Designing a minibinder against a SnoaL-like domain protein

A leucine in a loop near the target's C-terminus offers a hydrophobic side chain and a polar backbone at the same spot. The target is a SnoaL-like domain-containing protein from saccharomyceta, and the binder is a helical protein of 72 residues. All structures and binding effects here are computed, and none is measured.

Target sequence: MSSIEEQNKAMVAEYFEHYWGKANLDIVDKLCSDDFVINYSMQGPWKGKEAAKSMLSEFKEAFPNISFRAYQHPLIAEGPYVVGRWIGGGNPNTGKEMYFSDTTIFTLRDGKIVDETGEEGALTALQQLGLVQGPNPGKEVRYQLE

Starting binder sequence: SDDEKIDRIAELFARAKTPEEQDRAVRVARRLLKEKGTPNLALAESVLENLAKDDAKDPALARWFLRMFIRR

In silico complex, binder last:
């Protein structure tokens, strides 16, 4: 059995469930390194455990009703890397439904998560919020959630 | 600090009821984005213009997008 890759996938699954799924900030202390970084393409990096906690707090303040879950594919591990597909959605404070997916690469080292780097579907999210002009693809995304 | 500027601008968005107030909020935000060298200023302005018209008037949403645009 692939020991380290299976352990890494289990760790990422636990991290995602508690951090993104439940907004449990203490999971960062349990599973992440002191030099942990969250880096998404639309934002600069959030460096360190306290920054990571602040990022999620600020995100949930802006989007209090958004939930996240695994989407489309199982976790894929190769060496120290775990790749996941995720979908987030719900009703942000604006009263409009919004759904988006992302692809995220986690890096693990010495039994800790050291990096979360991802690409989120920001364009479709902005279009669904009415903040950018263009076709609204939200129905297809919402269909895939079911 | 940038966080203090962002907070003040977010409150301008939250309080902007008239088109004139909305335009002012966007102009103040544009100045900060320009100062910080935001790469796609036209896109950022378009998002902020639409946000200023949003009925929810949520300062947390404005803060989130302002930080998104200046932390690239």
């Amino acid at each position: 059995m692939s020991s380290i890759e299976e352990q890494n996938k289990a760790m990422v699954a636990e991290y995602f469930e508690h951090y993104w799924g439940k907004a449990n900030l203490d999971i960062v202390d349990k599973l992440c390194s002191d030099d942990f970084v969250i880096n998404y393409s639309m934002q600069g990096p959030w460096k360190g455990k306290e920054a990571a906690k602040s990022m999620l707090s600020e995100f949930k303040e802006a989007f209090p009703n958004i939930s996240f879950r695994a989407y489309q594919h199982p976790l894929i591990a190769e060496g120290p890397y775990v790749v996941g597909r995720w979908i987030g959605g719900g009703n942000p404070n604006t009263g409009k439904e919004m759904y988006f997916s992302d692809t995220t690469i986690f890096t693990l080292r010495d039994g800790k998560i050291v990096d979360e780097t991802g690409e989120e579907g920001a364009l479709t999210a902005l279009q669904q919020l009415g903040l950018v002009q263009g076709p609204n693809p939200g129905k297809e995304v919402r269909y895939q959630l079911e | 600090s940038d966080d203090e500027k962002i907070d003040r601008i977010a409150e301008l968005f939250a309080r902007a009821k008239t088109p004139e107030e909305q335009d002012r909020a966007v102009r103040v935000a544009r100045r900060l984005l320009k100062e910080k060298g935001t790469p796609n200023l036209a896109l950022a302005e378009s998002v902020l213009e639409n946000l200023a018209k949003d009925d929810a008037k949520d300062p947390a949403l404005a803060r989130w997008f302002l930080r998104m645009f200046i932390r690239r």

That leucine is the target's L131, and the binder's V47, N50 and L51, on helix 3, lie against it. Binder helix 4 runs across the target's stretch from E58 to F63 and on toward M42, Q43 and W46. Each mutant is compared with the parent sequence, meaning the best design so far.

1. Engineered into the parent sequence, the A60Y replacement is predicted to preserve binding. Alanine at this helix 4 position rests against the target's E61 and A62, and tyrosine meets the same residues. The ring seems to fit without finding a new partner, and the parent keeps A60.

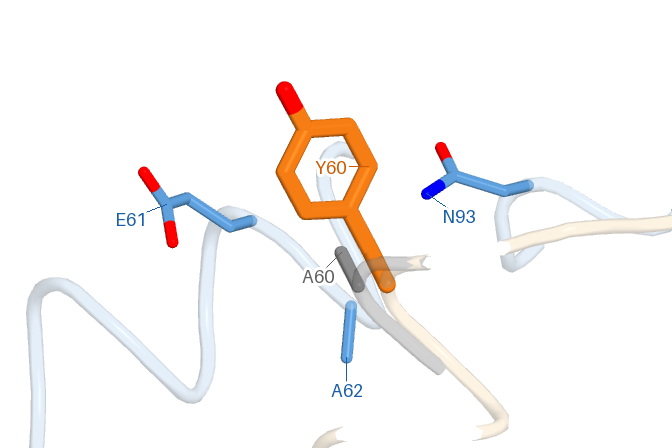
A60Y beside the target's E61, A62 and N93, with the old side chain in gray, the new one in orange and target residues in blue. In every panel, a dashed line is a polar contact in that particular model; the text goes by what most predictions agree on, which may be fewer bonds.

2. The binder bearing R67H is predicted to stick about as well as the parent. On helix 4, the arginine's salt bridge to the target's E58 becomes a histidine hydrogen bond. The binder's W64 loses touch with E58, but its R63 forms a salt bridge there, which may compensate. R67 stays.

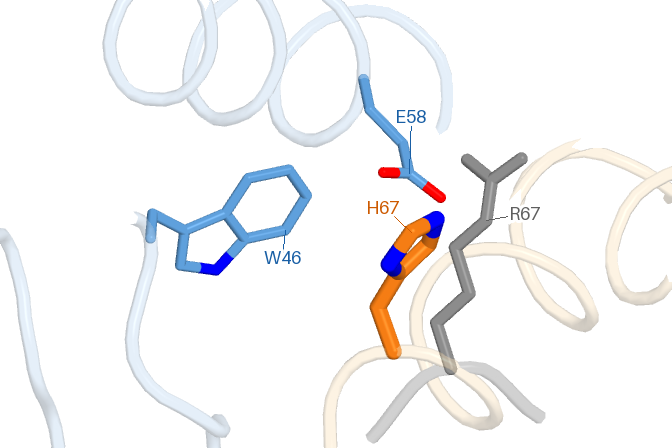
R67H with the target's W46 and E58.

3. With N50M/L51N/R67H, predicted binding deteriorates sharply, and the binder can no longer be placed reliably. In the parent, N50 and L51 both touch the target's L131, and N50 also hydrogen-bonds to its backbone. Methionine cannot make that bond, and asparagine is a poor hydrophobic partner. Since R67H alone is tolerated, suspicion falls on the helix 3 pair. The mutant is dropped.

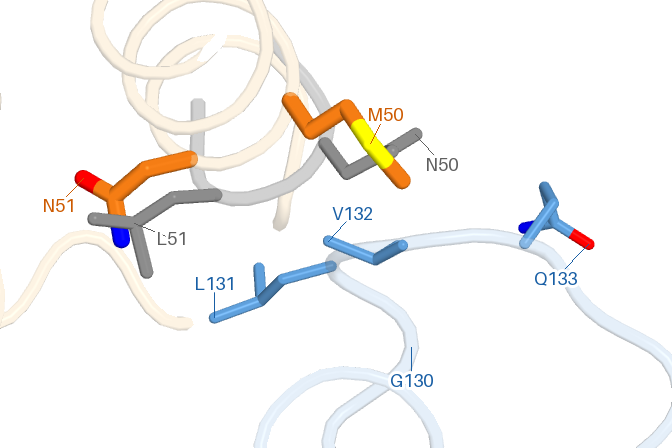
N50M and L51N with the target's G130, L131, V132 and Q133.

4. The R67W replacement leaves predicted binding about where it is. Tryptophan gives up the salt bridge and lies against the target's W46 and E58, while the binder's R63 again pairs with E58. Position 67 thus appears permissive, perhaps because a neighbor can supply the charge. The parent is unchanged.

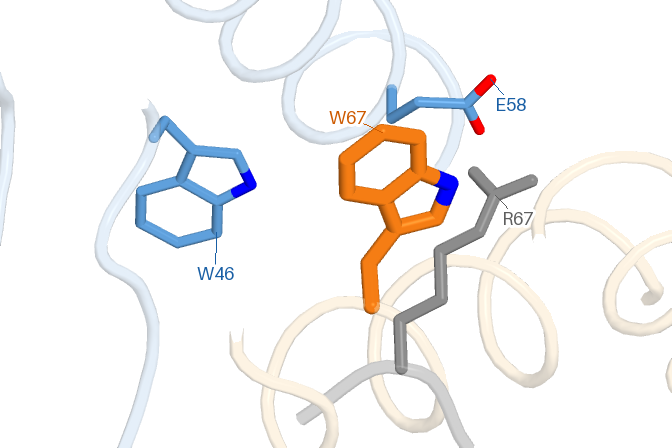
R67W with the target's W46 and E58.

5. The L61Q mutant is predicted to stick better than the parent. Leucine, on helix 4, touches only the target's F63. Glutamine keeps that contact and also reaches the target's A62, hydrogen-bonding to its backbone. Satisfying a backbone group at the end of a target helix plausibly outweighs the loss of the hydrogen bond from binder D58 to target N93. This mutant becomes the parent.

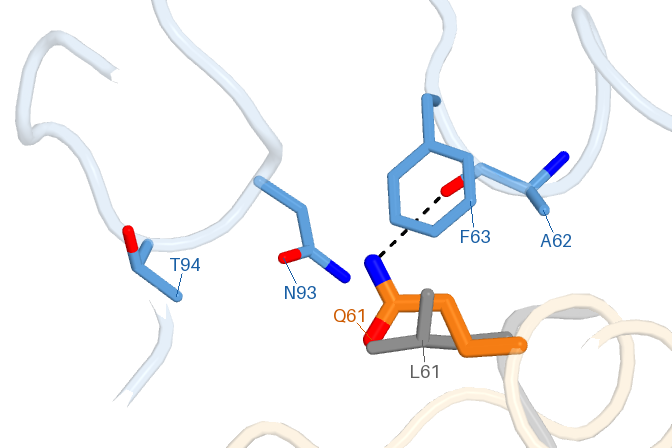
L61Q among the target's A62, F63, N93 and T94.

6. For A56V/R63M, computed binding deteriorates. Valine brings the binder's loop onto the target's L131, while methionine loses the arginine's salt bridge to target E61 and finds no substitute. The binder also appears to shift: its Q61 and A62 move toward the target's L129 and L131, its R71 pairs with target E58, and its V47 leaves target L126. The lost charge or the shift could be responsible, and neither replacement is kept.

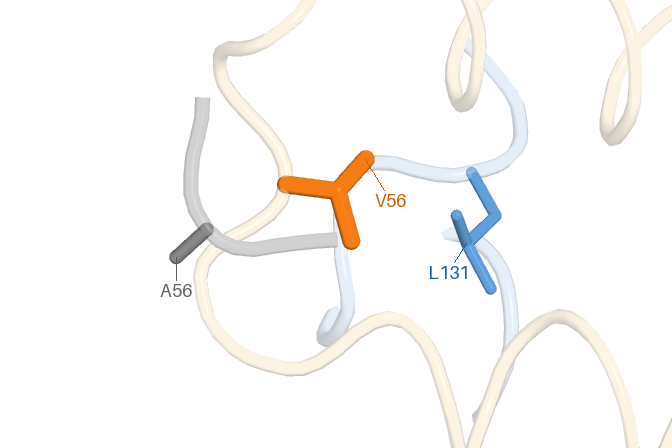
A56V near the target's L131, with the old binder laid onto the new pose.

7. Introduced together, K57F/W64F tighten predicted binding. The loop lysine has no lasting partner, whereas phenylalanine settles against the target's T94 and L131. On helix 4, the smaller ring at 64 releases the target's M55 and E58 but retains Q43, F59, A62 and F63. The binder's F65 and M68 gain contact with target L129 and L126, respectively. Hydrophobic packing may be closer overall, though the credit cannot be divided. Both replacements enter the parent.

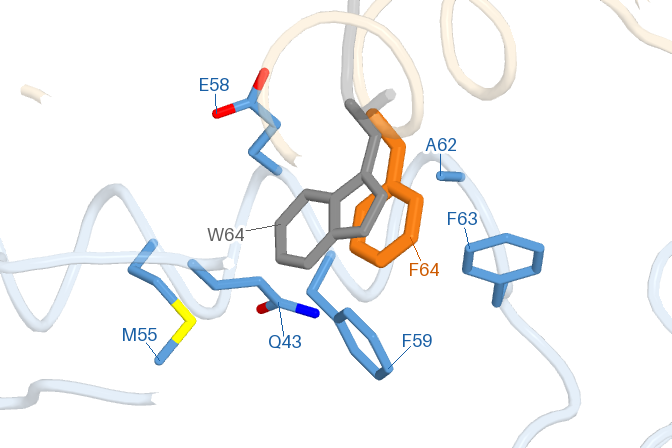
W64F among the target's Q43, M55, E58, F59, A62 and F63.

8. The binder bearing F65Y is predicted to stick far worse than the parent. F65, on helix 4, sits among the target's F63, L126, L129 and L131. Tyrosine loses L129, the binder's F57 comes away from L131, and a new contact between binder R71 and target G44 does not make up for it. The only chemical difference is a hydroxyl, which probably finds neither room nor a polar partner in this greasy pocket. F65 stays.

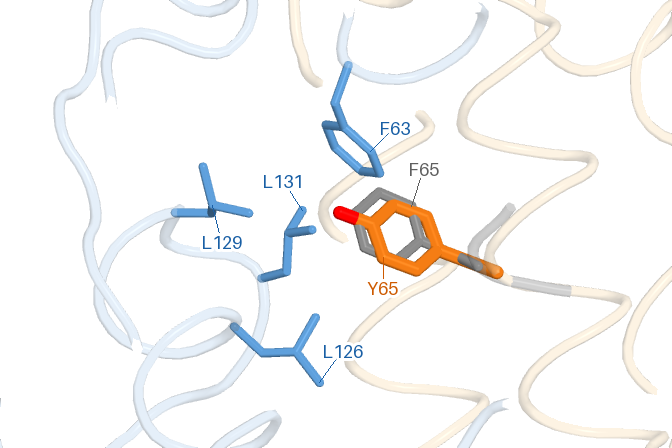
F65Y among the target's F63, L126, L129 and L131.

9. With M68R, predicted binding deteriorates. Methionine on helix 4 touches the target's M42 and L126. Arginine turns instead to a hydrogen bond with target Q43 and a salt bridge with E58, while the binder's F64 loses Q43. The new polar bonds apparently do not repay the lost hydrophobic contact, so M68 stays.

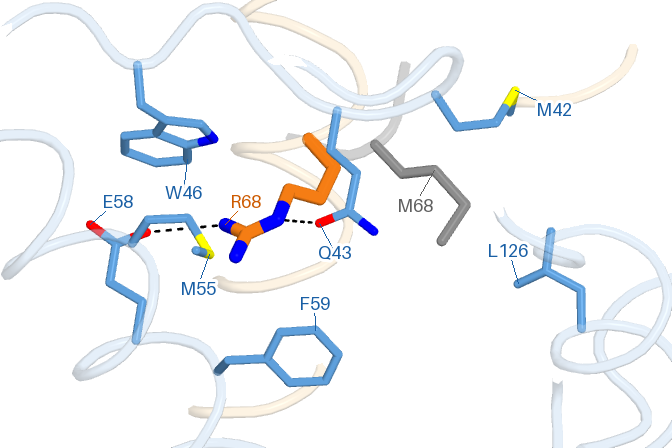
M68R with the target's M42, Q43, W46, M55, E58, F59 and L126.

10. Engineered into the parent, F57M/F69P is predicted to loosen binding greatly. Methionine keeps the target's L131 but loses T94. Proline touches the target's M42, which F69 does not steadily do, but it lacks the amide hydrogen that a helix needs and may distort helix 4. Either replacement could do the harm, and both are discarded.

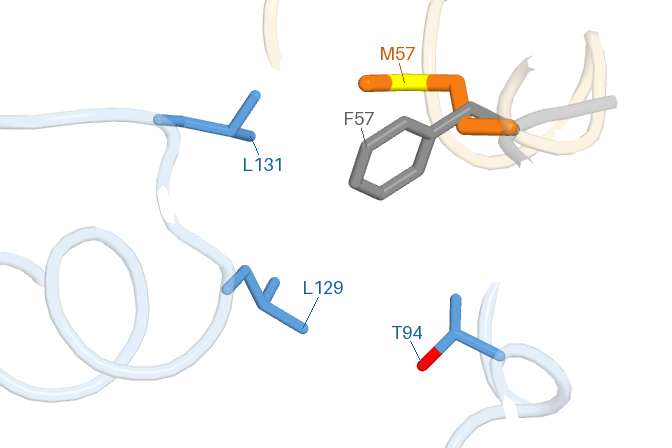
F57M with the target's T94, L129 and L131.

11. The S46E/R72Q mutant is predicted to stick better than the parent. Serine on helix 3 only grazes the target's L131, whereas the longer glutamate lies along V132 and hydrogen-bonds to the backbone of Q133. At the binder's tip, arginine brushes the target's G44 and P45, whereas glutamine bonds to the backbone of M42. The binder's R63 also regains its salt bridge to target E61. These polar gains may outweigh some packing lost by binder A60, F64 and F65, and the pair is carried forward.

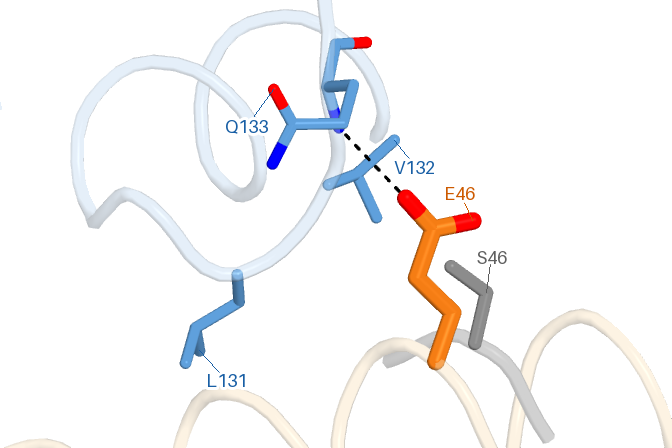
S46E with the target's L131, V132 and Q133.

12. For F57Y/M68N/R71Y, computed binding deteriorates sharply. Tyrosine at 57 loses the target's T94 and L131. Asparagine at 68 stays against target M42 and bonds to its backbone, while the binder's Q72 loses its own bond there. Tyrosine at 71 leaves the target's W46 and only skims G44 and P45. With losses at both ends of the interface, no single replacement can be blamed. The parent stands.

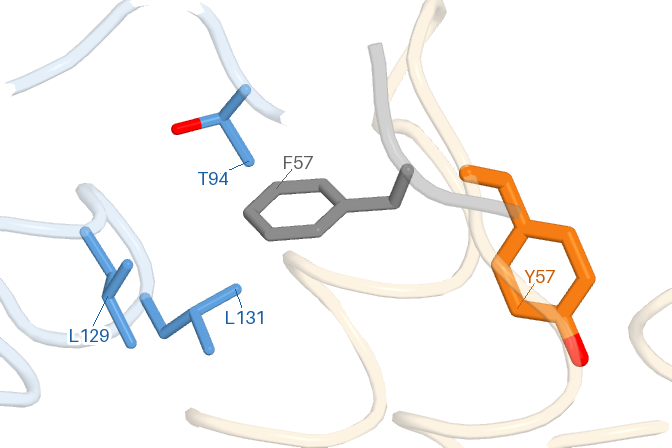
F57Y with the target's T94, L129 and L131.

13. The L51A/F65L replacements greatly loosen predicted binding. Position 51 makes only glancing contact with the target's L131, before and after. Leucine at 65 keeps L131 but no longer reaches the target's F63 or L126. An underfilled pocket is the likelier explanation, although L51A might also weaken the binder's own core. Neither is retained.

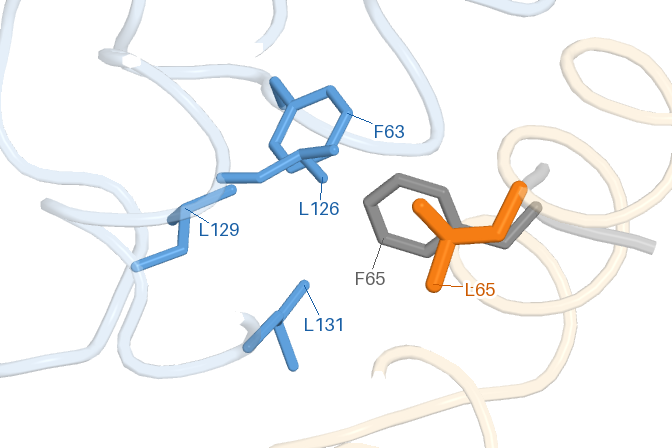
F65L among the target's F63, L126, L129 and L131.

14. The binder bearing E46V/N50V/R63L is predicted to stick far worse than the parent, and its position on the target becomes uncertain. These hydrophobic side chains cannot reproduce the hydrogen bonds from E46 and N50 to the backbone of target Q133 and L131, or the salt bridge from R63 to target E61. Losing them together probably leaves little to orient the binder. The mutant is set aside.

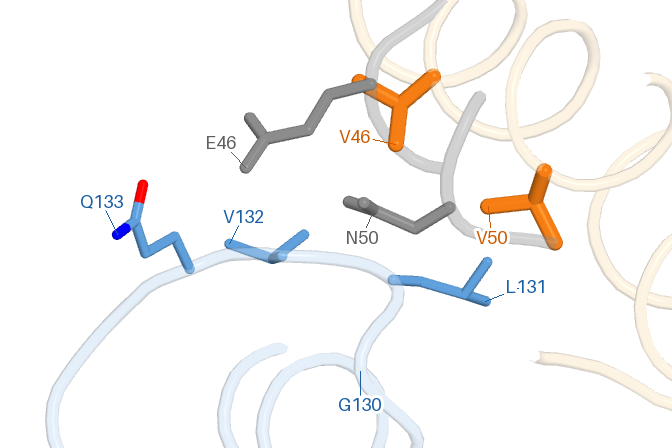
N50V and E46V with the target's G130, L131, V132 and Q133.

15. With E46F/N50W/A60W, predicted binding deteriorates steeply, and no dependable arrangement of the complex emerges. Bulky rings replace the helix 3 residues that bond to the target's backbone at L131 and Q133, along with the alanine beside target E61. Position 60 accepts tyrosine in mutant 1, so helix 3 is the likelier source of trouble. All three are discarded.

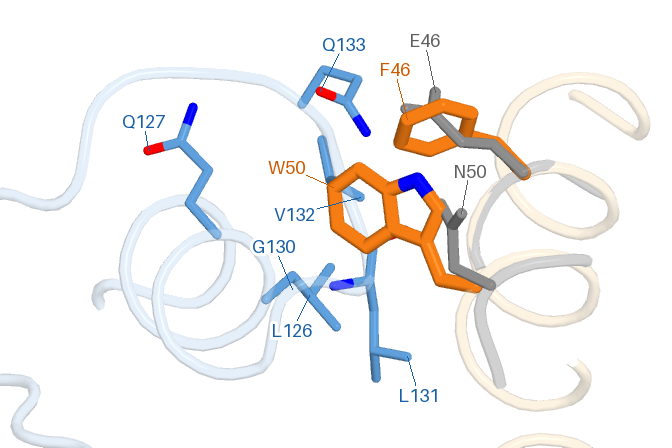
N50W and E46F with the target's L126, Q127 and G130 to Q133, the mutant laid onto the earlier design's pose.

16. Engineered into the parent, F13L/D55P/P59I tightens predicted binding. None of these positions, in helix 1, the loop and the start of helix 4, holds a lasting contact with the target before or after, so direct contacts do not explain the result. The loop may be subtly reshaped, since the binder's Q61 now hydrogen-bonds to target N93 and touches T94, although its Q72 loses the bond to target M42. This mutant becomes the parent.

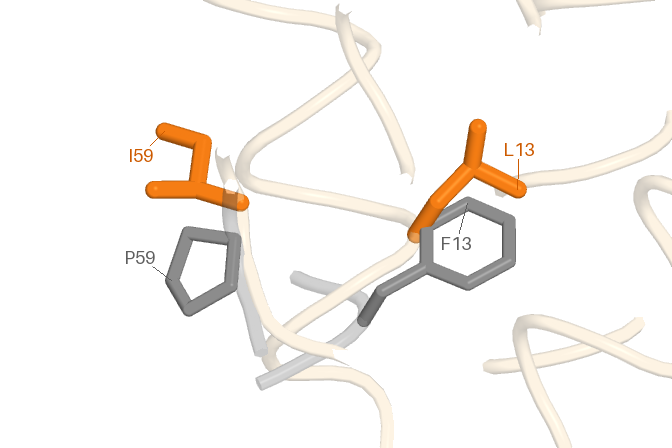
F13L and P59I, with no target residue close enough to be drawn.

17. The V47L/R71I mutant is predicted to stick far worse than the parent. Leucine keeps valine's contacts with the target's L126 and L131 and adds V132. Isoleucine loses everything R71 now provides: a hydrogen bond to the backbone of target Q43, contact with Q43 and W46, and a salt bridge to E58. The binder's Q61 also leaves target N93 and T94. Losing the arginine is the more obvious cost, though the larger leucine could displace the binder. Both are dropped.

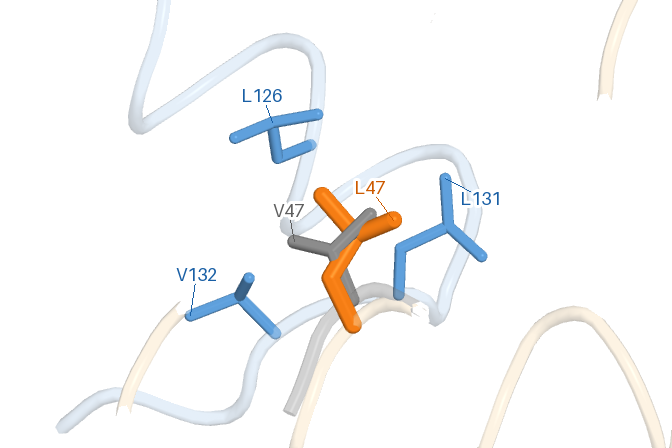
V47L with the target's L126, L131 and V132.

The best design overall is mutant 16, which carries F13L/S46E/D55P/K57F/P59I/L61Q/W64F/R72Q. It is predicted to bind far better than the starting binder, and its interface is modelled with confidence.

Final binder sequence: SDDEKIDRIAELLARAKTPEEQDRAVRVARRLLKEKGTPNLALAEEVLENLAKDPAFDIAQARFFLRMFIRQ

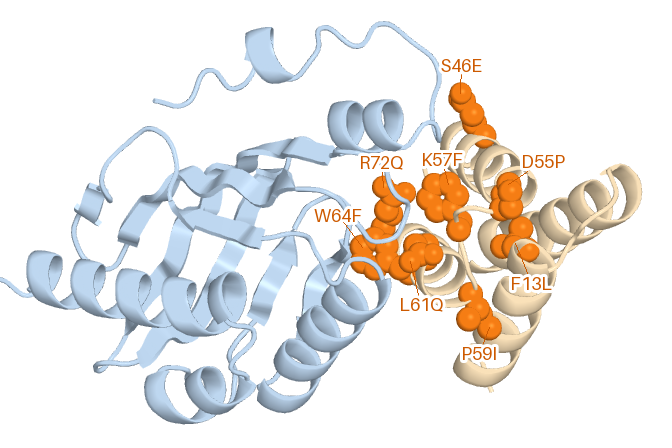
The whole final complex, with the target in pale blue, the binder in pale orange and side chains that differ from the start as orange spheres.

The predictions favor a close-fitting hydrophobic center. The clearest preference is for phenylalanine at binder position 65, against the target's F63, L126 and L131. Around it, binder V47 and F57 cover target L131, F64 rests on target F59, A62 and F63, and M68 meets target M42. The evidence for F57 and F64 comes only from combined replacements.

Around that center, the predictions favor polar side chains that reach the target's backbone: binder Q61 to A62, N50 to L131, E46 to Q133 and R71 to Q43. Only the benefit of Q61 is isolated. Binder arginines at 63 and 71 also suit the target's acidic E61 and E58, while position 60 tolerates tyrosine and position 67 tolerates histidine or tryptophan.

The predictions argue against a hydroxyl at binder position 65 and arginine at 68. More tentatively, they discourage a smaller residue at 65, proline at 69, and the removal of R63 or R71. They also warn against hydrophobic replacements for N50, since every mutant carrying one, always alongside other changes, loses its defined place on the target.